# A minibinder against a bacterial cyclophilin-like fold protein

The target was a bacterial protein with a cyclophilin-like fold, possibly one domain of a larger chain.

Target sequence: MPDTVRLSIDYQTFEIALYDNATTRAMCAALPQTIAMTRWGGEYYGSFSTRIAVDSDRRSDFQPGEVALWPAGNAFCIFFGPTPVSTGETPRMASPGVAIGKIAGDIEALHEMDDDIVATLSK

Starting minibinder: MKRRRYELTEEEKERQKIARELHEKMKKKMKETGKESDEAEVLMFSLLMGYLRTGIKDEEILKYFFN

Predicted structure:
């Protein structure tokens, strides 16, 4: 399993530093993935084209720059600010999900992107 | 430093407040009934997203949680 994966949106690229867990390994085995994503407050979410096996601890609270799998929707999530269900200034998933990794470096561009985007995850 | 965040209308702000309250009620209900399932989570998200977009609470989903 690689230490990082590439996230490409439009002409912007980001590197995601992966956490080491069973779900991250399952996601990597399914790459590349092209994901249609929708903005929901300080989050983008969109379903993977294949079912990602979930076998890891879950949590609801995340930090800006973290990415996650929402098992109920088989969805990739990118957090960059508070979501409609956040209780404060940090991202909150509507129900518990698996932390996949964190974008290395500056995420400010995510705040300026369209409501609907197409993301590509690749090794 | 310029604001880059999408600015919400007053209607959207009111919907977001109500959605947060509804989210907490649904989570509480799931915990009280022991029905913490993928189905319940998808229904909860669907209700919140639909309400935030349209102002309409899906009655079938409300019944699922609150009878």

All structures and effects on binding described here came from computer modelling, not from measurement.

## Helix 2 and the target's aromatic residues

The binder mutant V42→I was a better predicted binder than the starting design. Valine at this position in helix 2 rested against the target's A72, and isoleucine kept the same partner. Its extra carbon may have filled the space beside that small alanine more snugly. The mutant became the current lead, and I42 was carried forward.

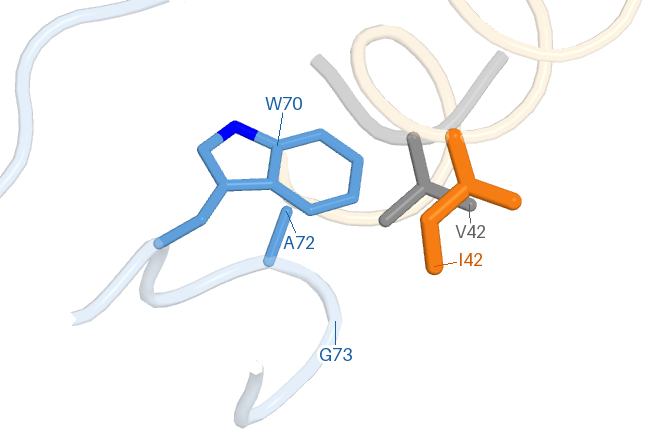
V42→I near the target's W70, A72 and G73, with the old side chain in gray, the new one in orange and target residues in blue. The close-ups each come from a single predicted structure, whose polar contacts are dashed; the description keeps to bonds found in a majority of the models.

L48→I, further along helix 2, scored below the current lead. Both side chains only grazed the target's W40 and V85. New contacts elsewhere, from binder R5, R20 and M49 to target R39, T87 and W40 respectively, did not explain the decline. Isoleucine branches close to the backbone and may have suited this helical site less well.

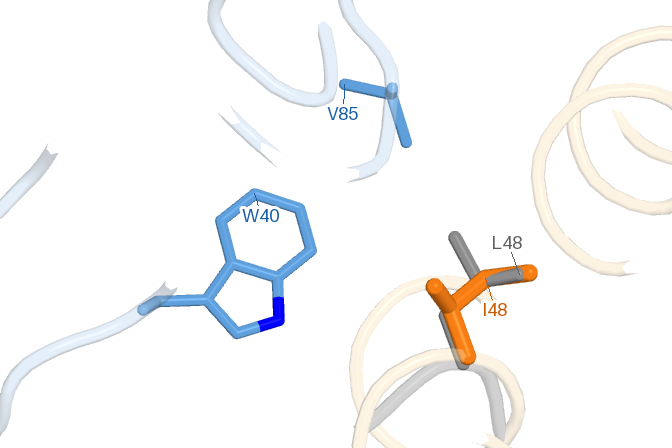
L48→I beside the target's W40 and V85.

F45→Y was strongly disfavored by the calculation. The binder's phenylalanine, in helix 2, nestled against three aromatic strand residues of the target: W40, Y45 and W70. Tyrosine kept all three, reached target A94 and hydrogen-bonded to target E43. Elsewhere, binder Y6 and L48 gained contacts, while binder E41 stopped packing against target S95. Accommodating the hydroxyl may have cost more in fit and lost hydration than its hydrogen bond repaid.

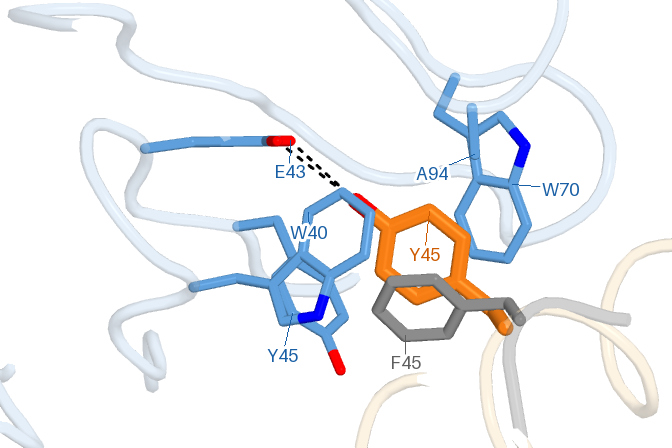
F45→Y among the target's W40, E43, Y45, W70 and A94.

## Around the target's P84

Q16→E, in the binder's helix 1, scored level with the current lead and was not kept. Glutamine only brushed the target's P84 in that lead, as did glutamate in the mutant. A negative charge at so marginal a contact apparently had little to gain or disturb.

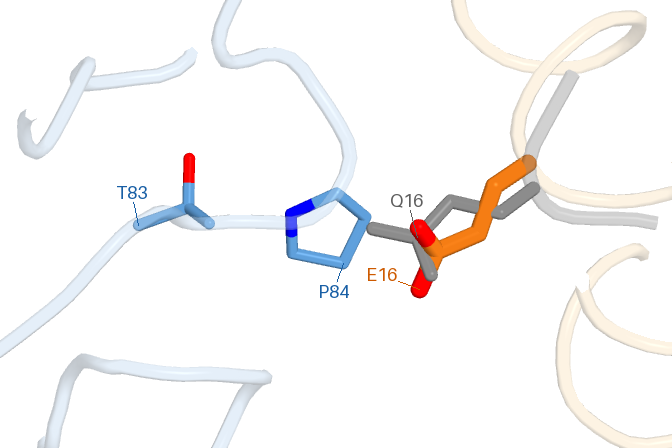
Q16→E near the target's T83 and P84.

L52→S gave a poorer predicted binder. The helix 2 leucine lay against the target's P84. Serine kept that contact and formed a hydrogen bond to target W40, but the binder shifted on the target, with its M49 now also meeting W40. A small polar side chain probably could not replace the nonpolar surface that leucine offered the proline ring.

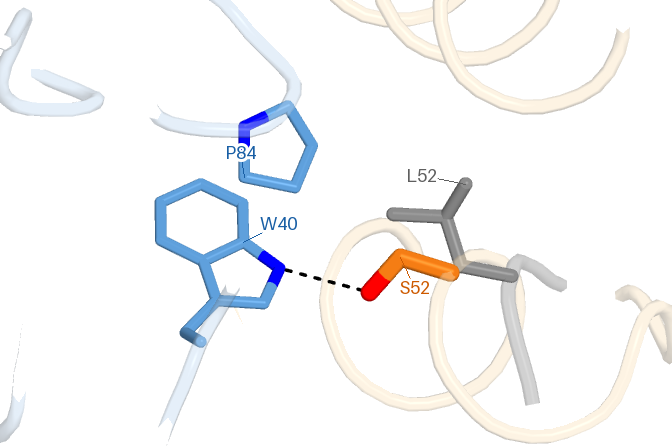
L52→S beside the target's W40 and P84.

## The N-terminal loop and helix 2

R3→T, in the binder's N-terminal loop, left the prediction essentially unchanged. Arginine had only a glancing contact with the target's H111, and threonine had no consistent partner. Neither the length nor the charge of this side chain seemed important.

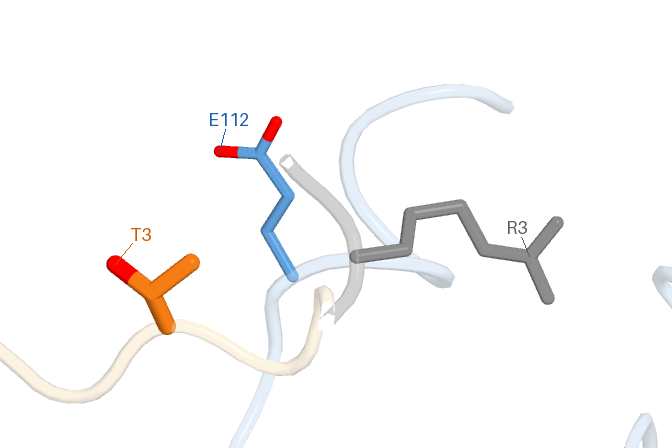
R3→T near the target's E112, with the old binder superimposed on the new pose.

L48→K scored far below the current lead. The binder's leucine had sat at the fringe of target W40 and V85, whereas the lysine mutant could not be placed on the target with confidence. A charge beside these nonpolar residues may have been costly, or leucine may have supported the binder's own fold. With isoleucine also disfavored, the position appeared more demanding than its light contacts suggested.

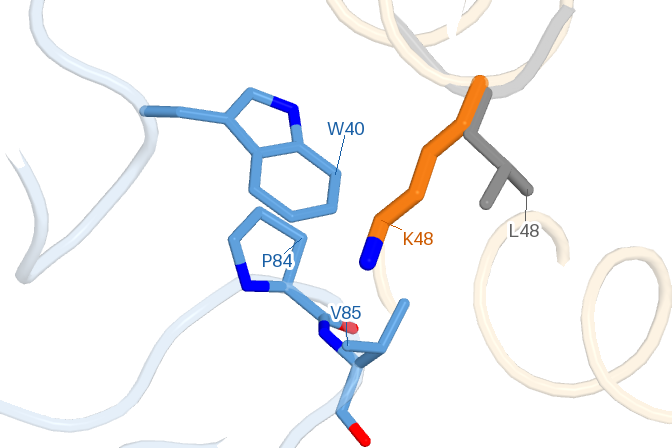
L48→K by the target's W40, P84 and V85, with the mutant superimposed on the earlier design's pose.

F45→W was a much poorer predicted binder. Phenylalanine's fit against the target's W40, Y45 and W70 gave way to an uncertain binding arrangement, so no new contacts could be trusted. Tryptophan's double ring was plausibly too large for the site, in keeping with the result for tyrosine.

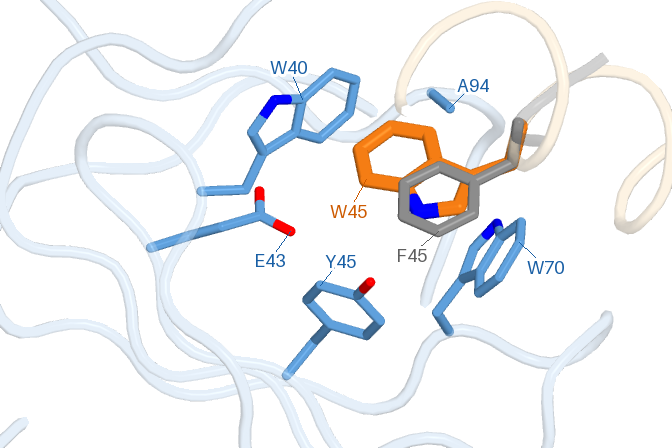
F45→W with the target's W40, E43, Y45, W70 and A94.

Y6→W was neither favored nor disfavored by the calculation. Tyrosine in the binder's N-terminal loop had no stable contact with the target, while tryptophan leaned on target H111. Rings can associate well with histidine, but this contact from a probably mobile loop brought no evident benefit.

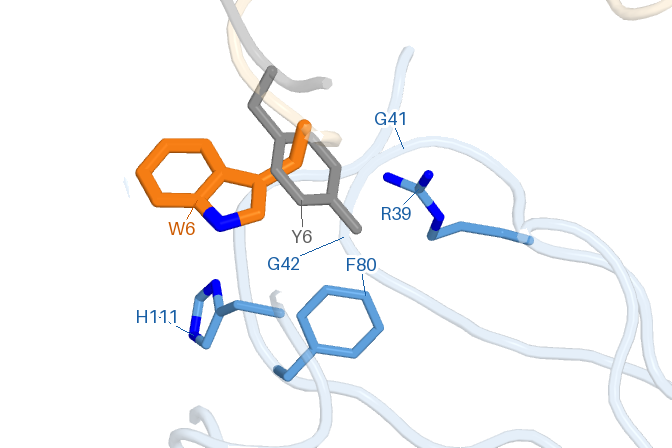
Y6→W near the target's R39, G41, G42, F80 and H111.

Y6→L also scored on a par with the current lead. Like tyrosine, leucine found no lasting partner on the target, although binder M49 came to rest on target W40. Position 6 thus accepted a larger ring or no ring at all, and the tyrosine stayed.

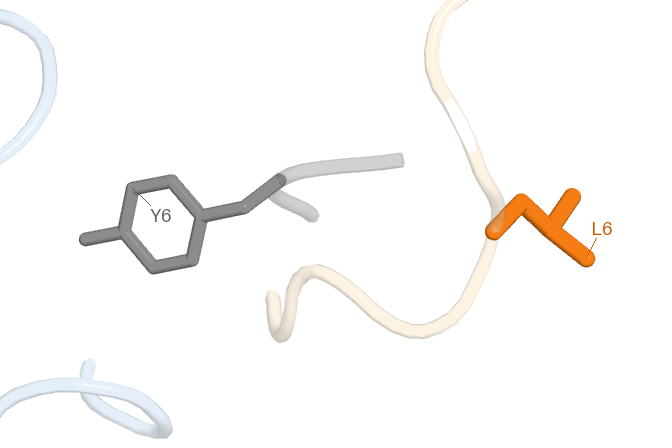
Y6→L with the old binder superimposed on the new pose and no target residue close enough to draw.

## The target's R92 and the aromatic cluster

E24→T was disfavored by the calculation. The glutamate, in the binder's helix 1, formed a salt bridge with R92 in a target loop. Threonine, short and uncharged, made no regular contact with the target. Loss of the charge pair was the likeliest cause, though threonine's weaker preference for helices could have contributed.

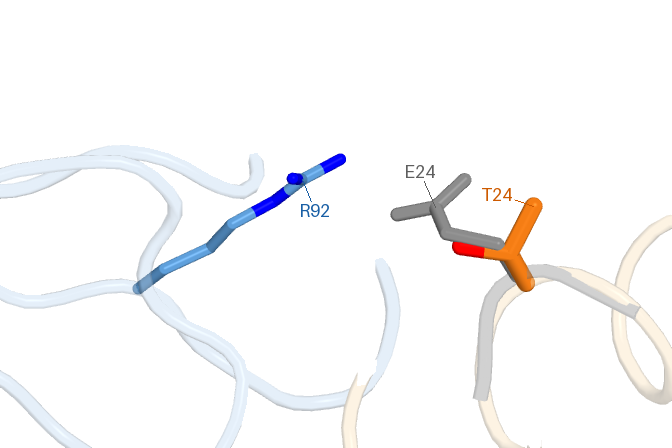
E24→T opposite the target's R92.

F45→L scored below the current lead. Leucine still reached the target's W40, Y45 and W70, and binder M49 gained a contact with W40, but binder E41 again lost its packing against target S95. Touching the same residues was evidently not enough. A branched aliphatic group probably matched the three rings less closely than a flat phenyl ring did.

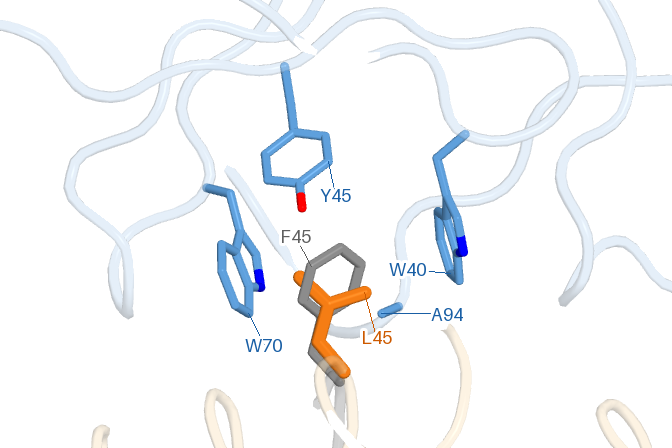
F45→L among the target's W40, Y45, W70 and A94.

## The binder's N-terminus

M1→L made no appreciable difference to predicted binding. Neither side chain at the tip of the binder's loop engaged the target consistently, so exchanging one nonpolar residue for another had little to act on. The contact between binder M49 and target W40 appeared here too, without benefit.

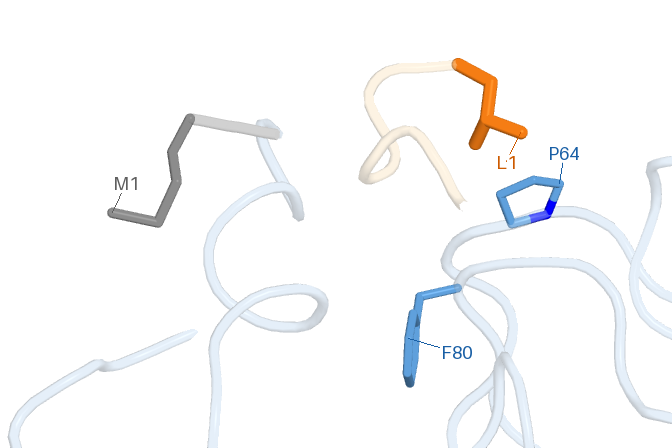
M1→L with the target's P64 and F80, the old binder being superimposed on the new pose.

R5→V scored about the same as the current lead. The binder's arginine had formed a salt bridge with target D115, whereas valine merely skimmed target R39 and H111. Unlike the bridge made by binder E24, this one was dispensable, perhaps because it came from a flexible loop instead of a helix. None of these N-terminal swaps was carried forward.

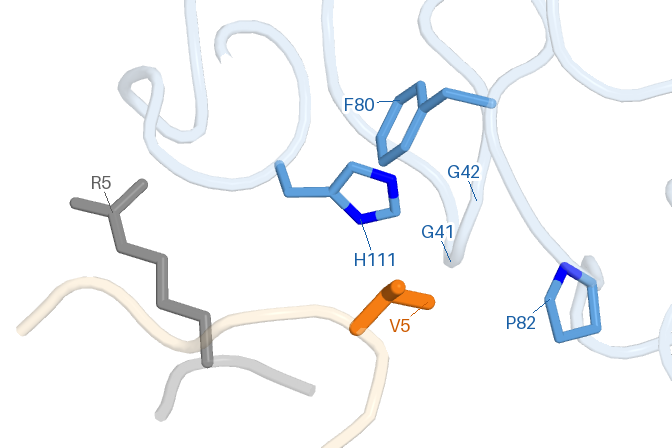
R5→V near the target's G41, G42, F80, P82 and H111, with the old binder superimposed on the new pose.

## Both helices along the target's loops and strands

R20→Y, in the binder's helix 1, was a poorer predicted binder. Arginine lightly touched the target loop at P84, V85 and S86, while tyrosine settled more firmly on V85 and T87. Binder K2 and M49 gained contacts with target D114 and W40 respectively, but binder E41 no longer packed against target S95. The rigid ring may have won its local contacts at the expense of the fit elsewhere.

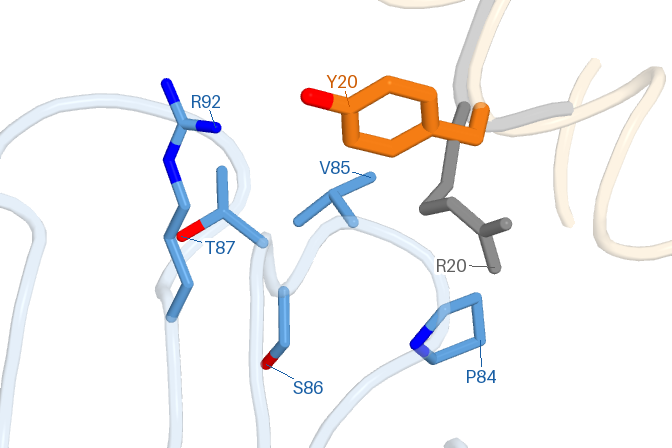
R20→Y along the target's P84, V85, S86 and T87, with R92 also shown.

L52→Y likewise scored below the current lead. Tyrosine extended the helix 2 leucine's contact with target P84 to include W40 and G41. Binder Q16 also gained a hydrogen bond to the backbone of target T83, and binder M49 met W40. These additions did not account for the decline. Since serine had also been disfavored, the site seemed to prefer a medium-sized, wholly nonpolar side chain.

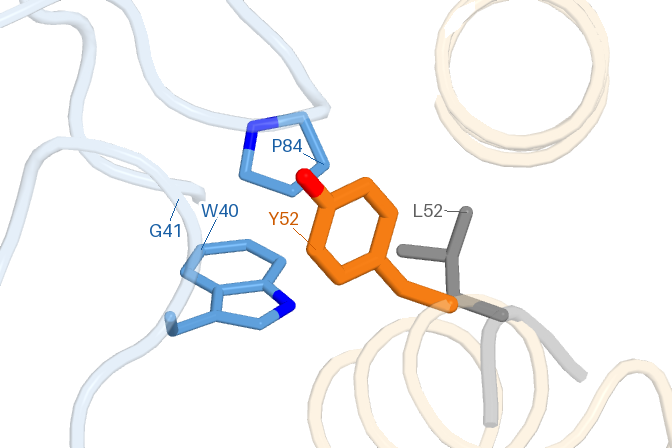
L52→Y beside the target's W40, G41 and P84.

F45→V was disfavored by the calculation. Of phenylalanine's three aromatic partners on the target, valine reached only W70. Binder L48 and M49 moved into contact with target W40, and binder M44 with target A94, while binder E41 lost its packing on target S95. Valine was probably too small to fill the site, and its neighbours did not make up the difference.

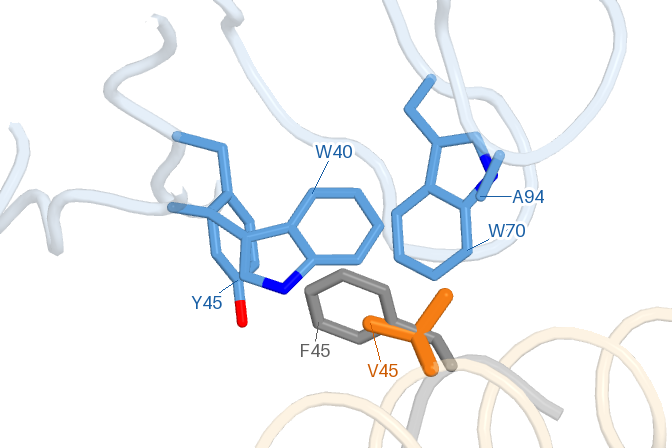
F45→V among the target's W40, Y45, W70 and A94.

K27→L, in the binder's helix 1, was favored by the calculation and became the current lead. Lysine had grazed the target's A94, S95 and P96, and in the starting design its positive charge lay close to that of target R92. Leucine made only light contact with R92 and A94, so relief of charge repulsion was a more plausible explanation than added packing. Binder M49 also met target W40, but that contact had accompanied neutral and disfavored swaps too.

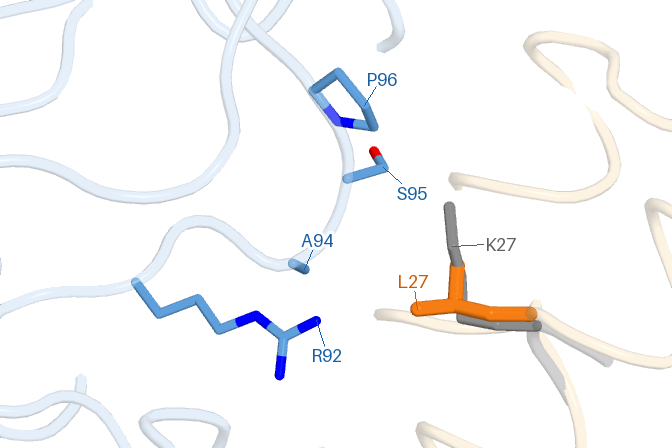
K27→L near the target's R92, A94, S95 and P96.

## What the target asks of a binder

The best design overall carried V42→I + K27→L. It was a far better predicted binder than the starting design, and its interface was modelled with confidence.

Final minibinder: MKRRRYELTEEEKERQKIARELHEKMLKKMKETGKESDEAEILMFSLLMGYLRTGIKDEEILKYFFN

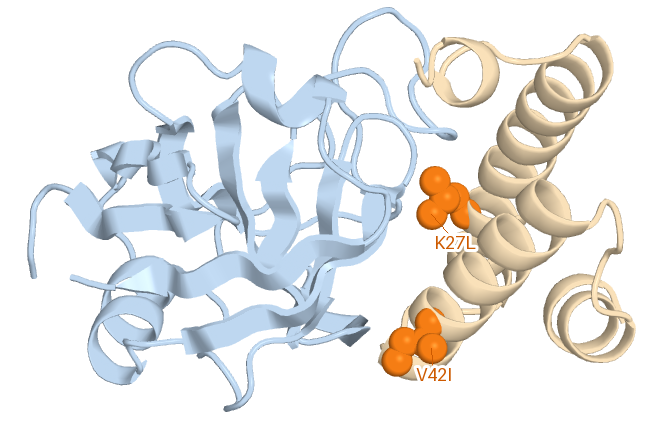
The whole final complex, with the target in pale blue, the binder in pale orange and the side chains that differ from the start as orange spheres.

The predictions favored an interface built on the binder's helix 2, with phenylalanine at position 45 against the target's W40, Y45 and W70. Smaller aliphatic residues there were disfavored, and larger aromatic ones much more so. Around this anchor, the preferred binder residues were nonpolar and of moderate size: isoleucine at 42 against target A72, leucine at 48, and leucine at 52 against target W40 and P84.

On helix 1, the calculation favored charges compatible with the target's R92, with glutamate over threonine at binder position 24 and neutral leucine over lysine at 27. The E24 salt bridge was not among the final model's main contacts, however, so its role there was less certain. At binder position 20, flexible arginine was preferred to tyrosine.

Several other binder residues supported the final interface but were never swapped, leaving their requirements untested. H23 packed against target V85 and A94 and hydrogen-bonded to the A94 backbone. D38 and E41 rested on target A72, with E41 also packing against and hydrogen-bonding to target S95. M49 lay against target W40 and Y45.

The swaps tried in the binder's N-terminal loop and at Q16 made little difference. The predictions argued against extra bulk at binder position 45, a hydroxyl-bearing residue at 52, and positive charge at 48 or facing the target's R92. An added contact or hydrogen bond was not in itself a sign of a better predicted binder.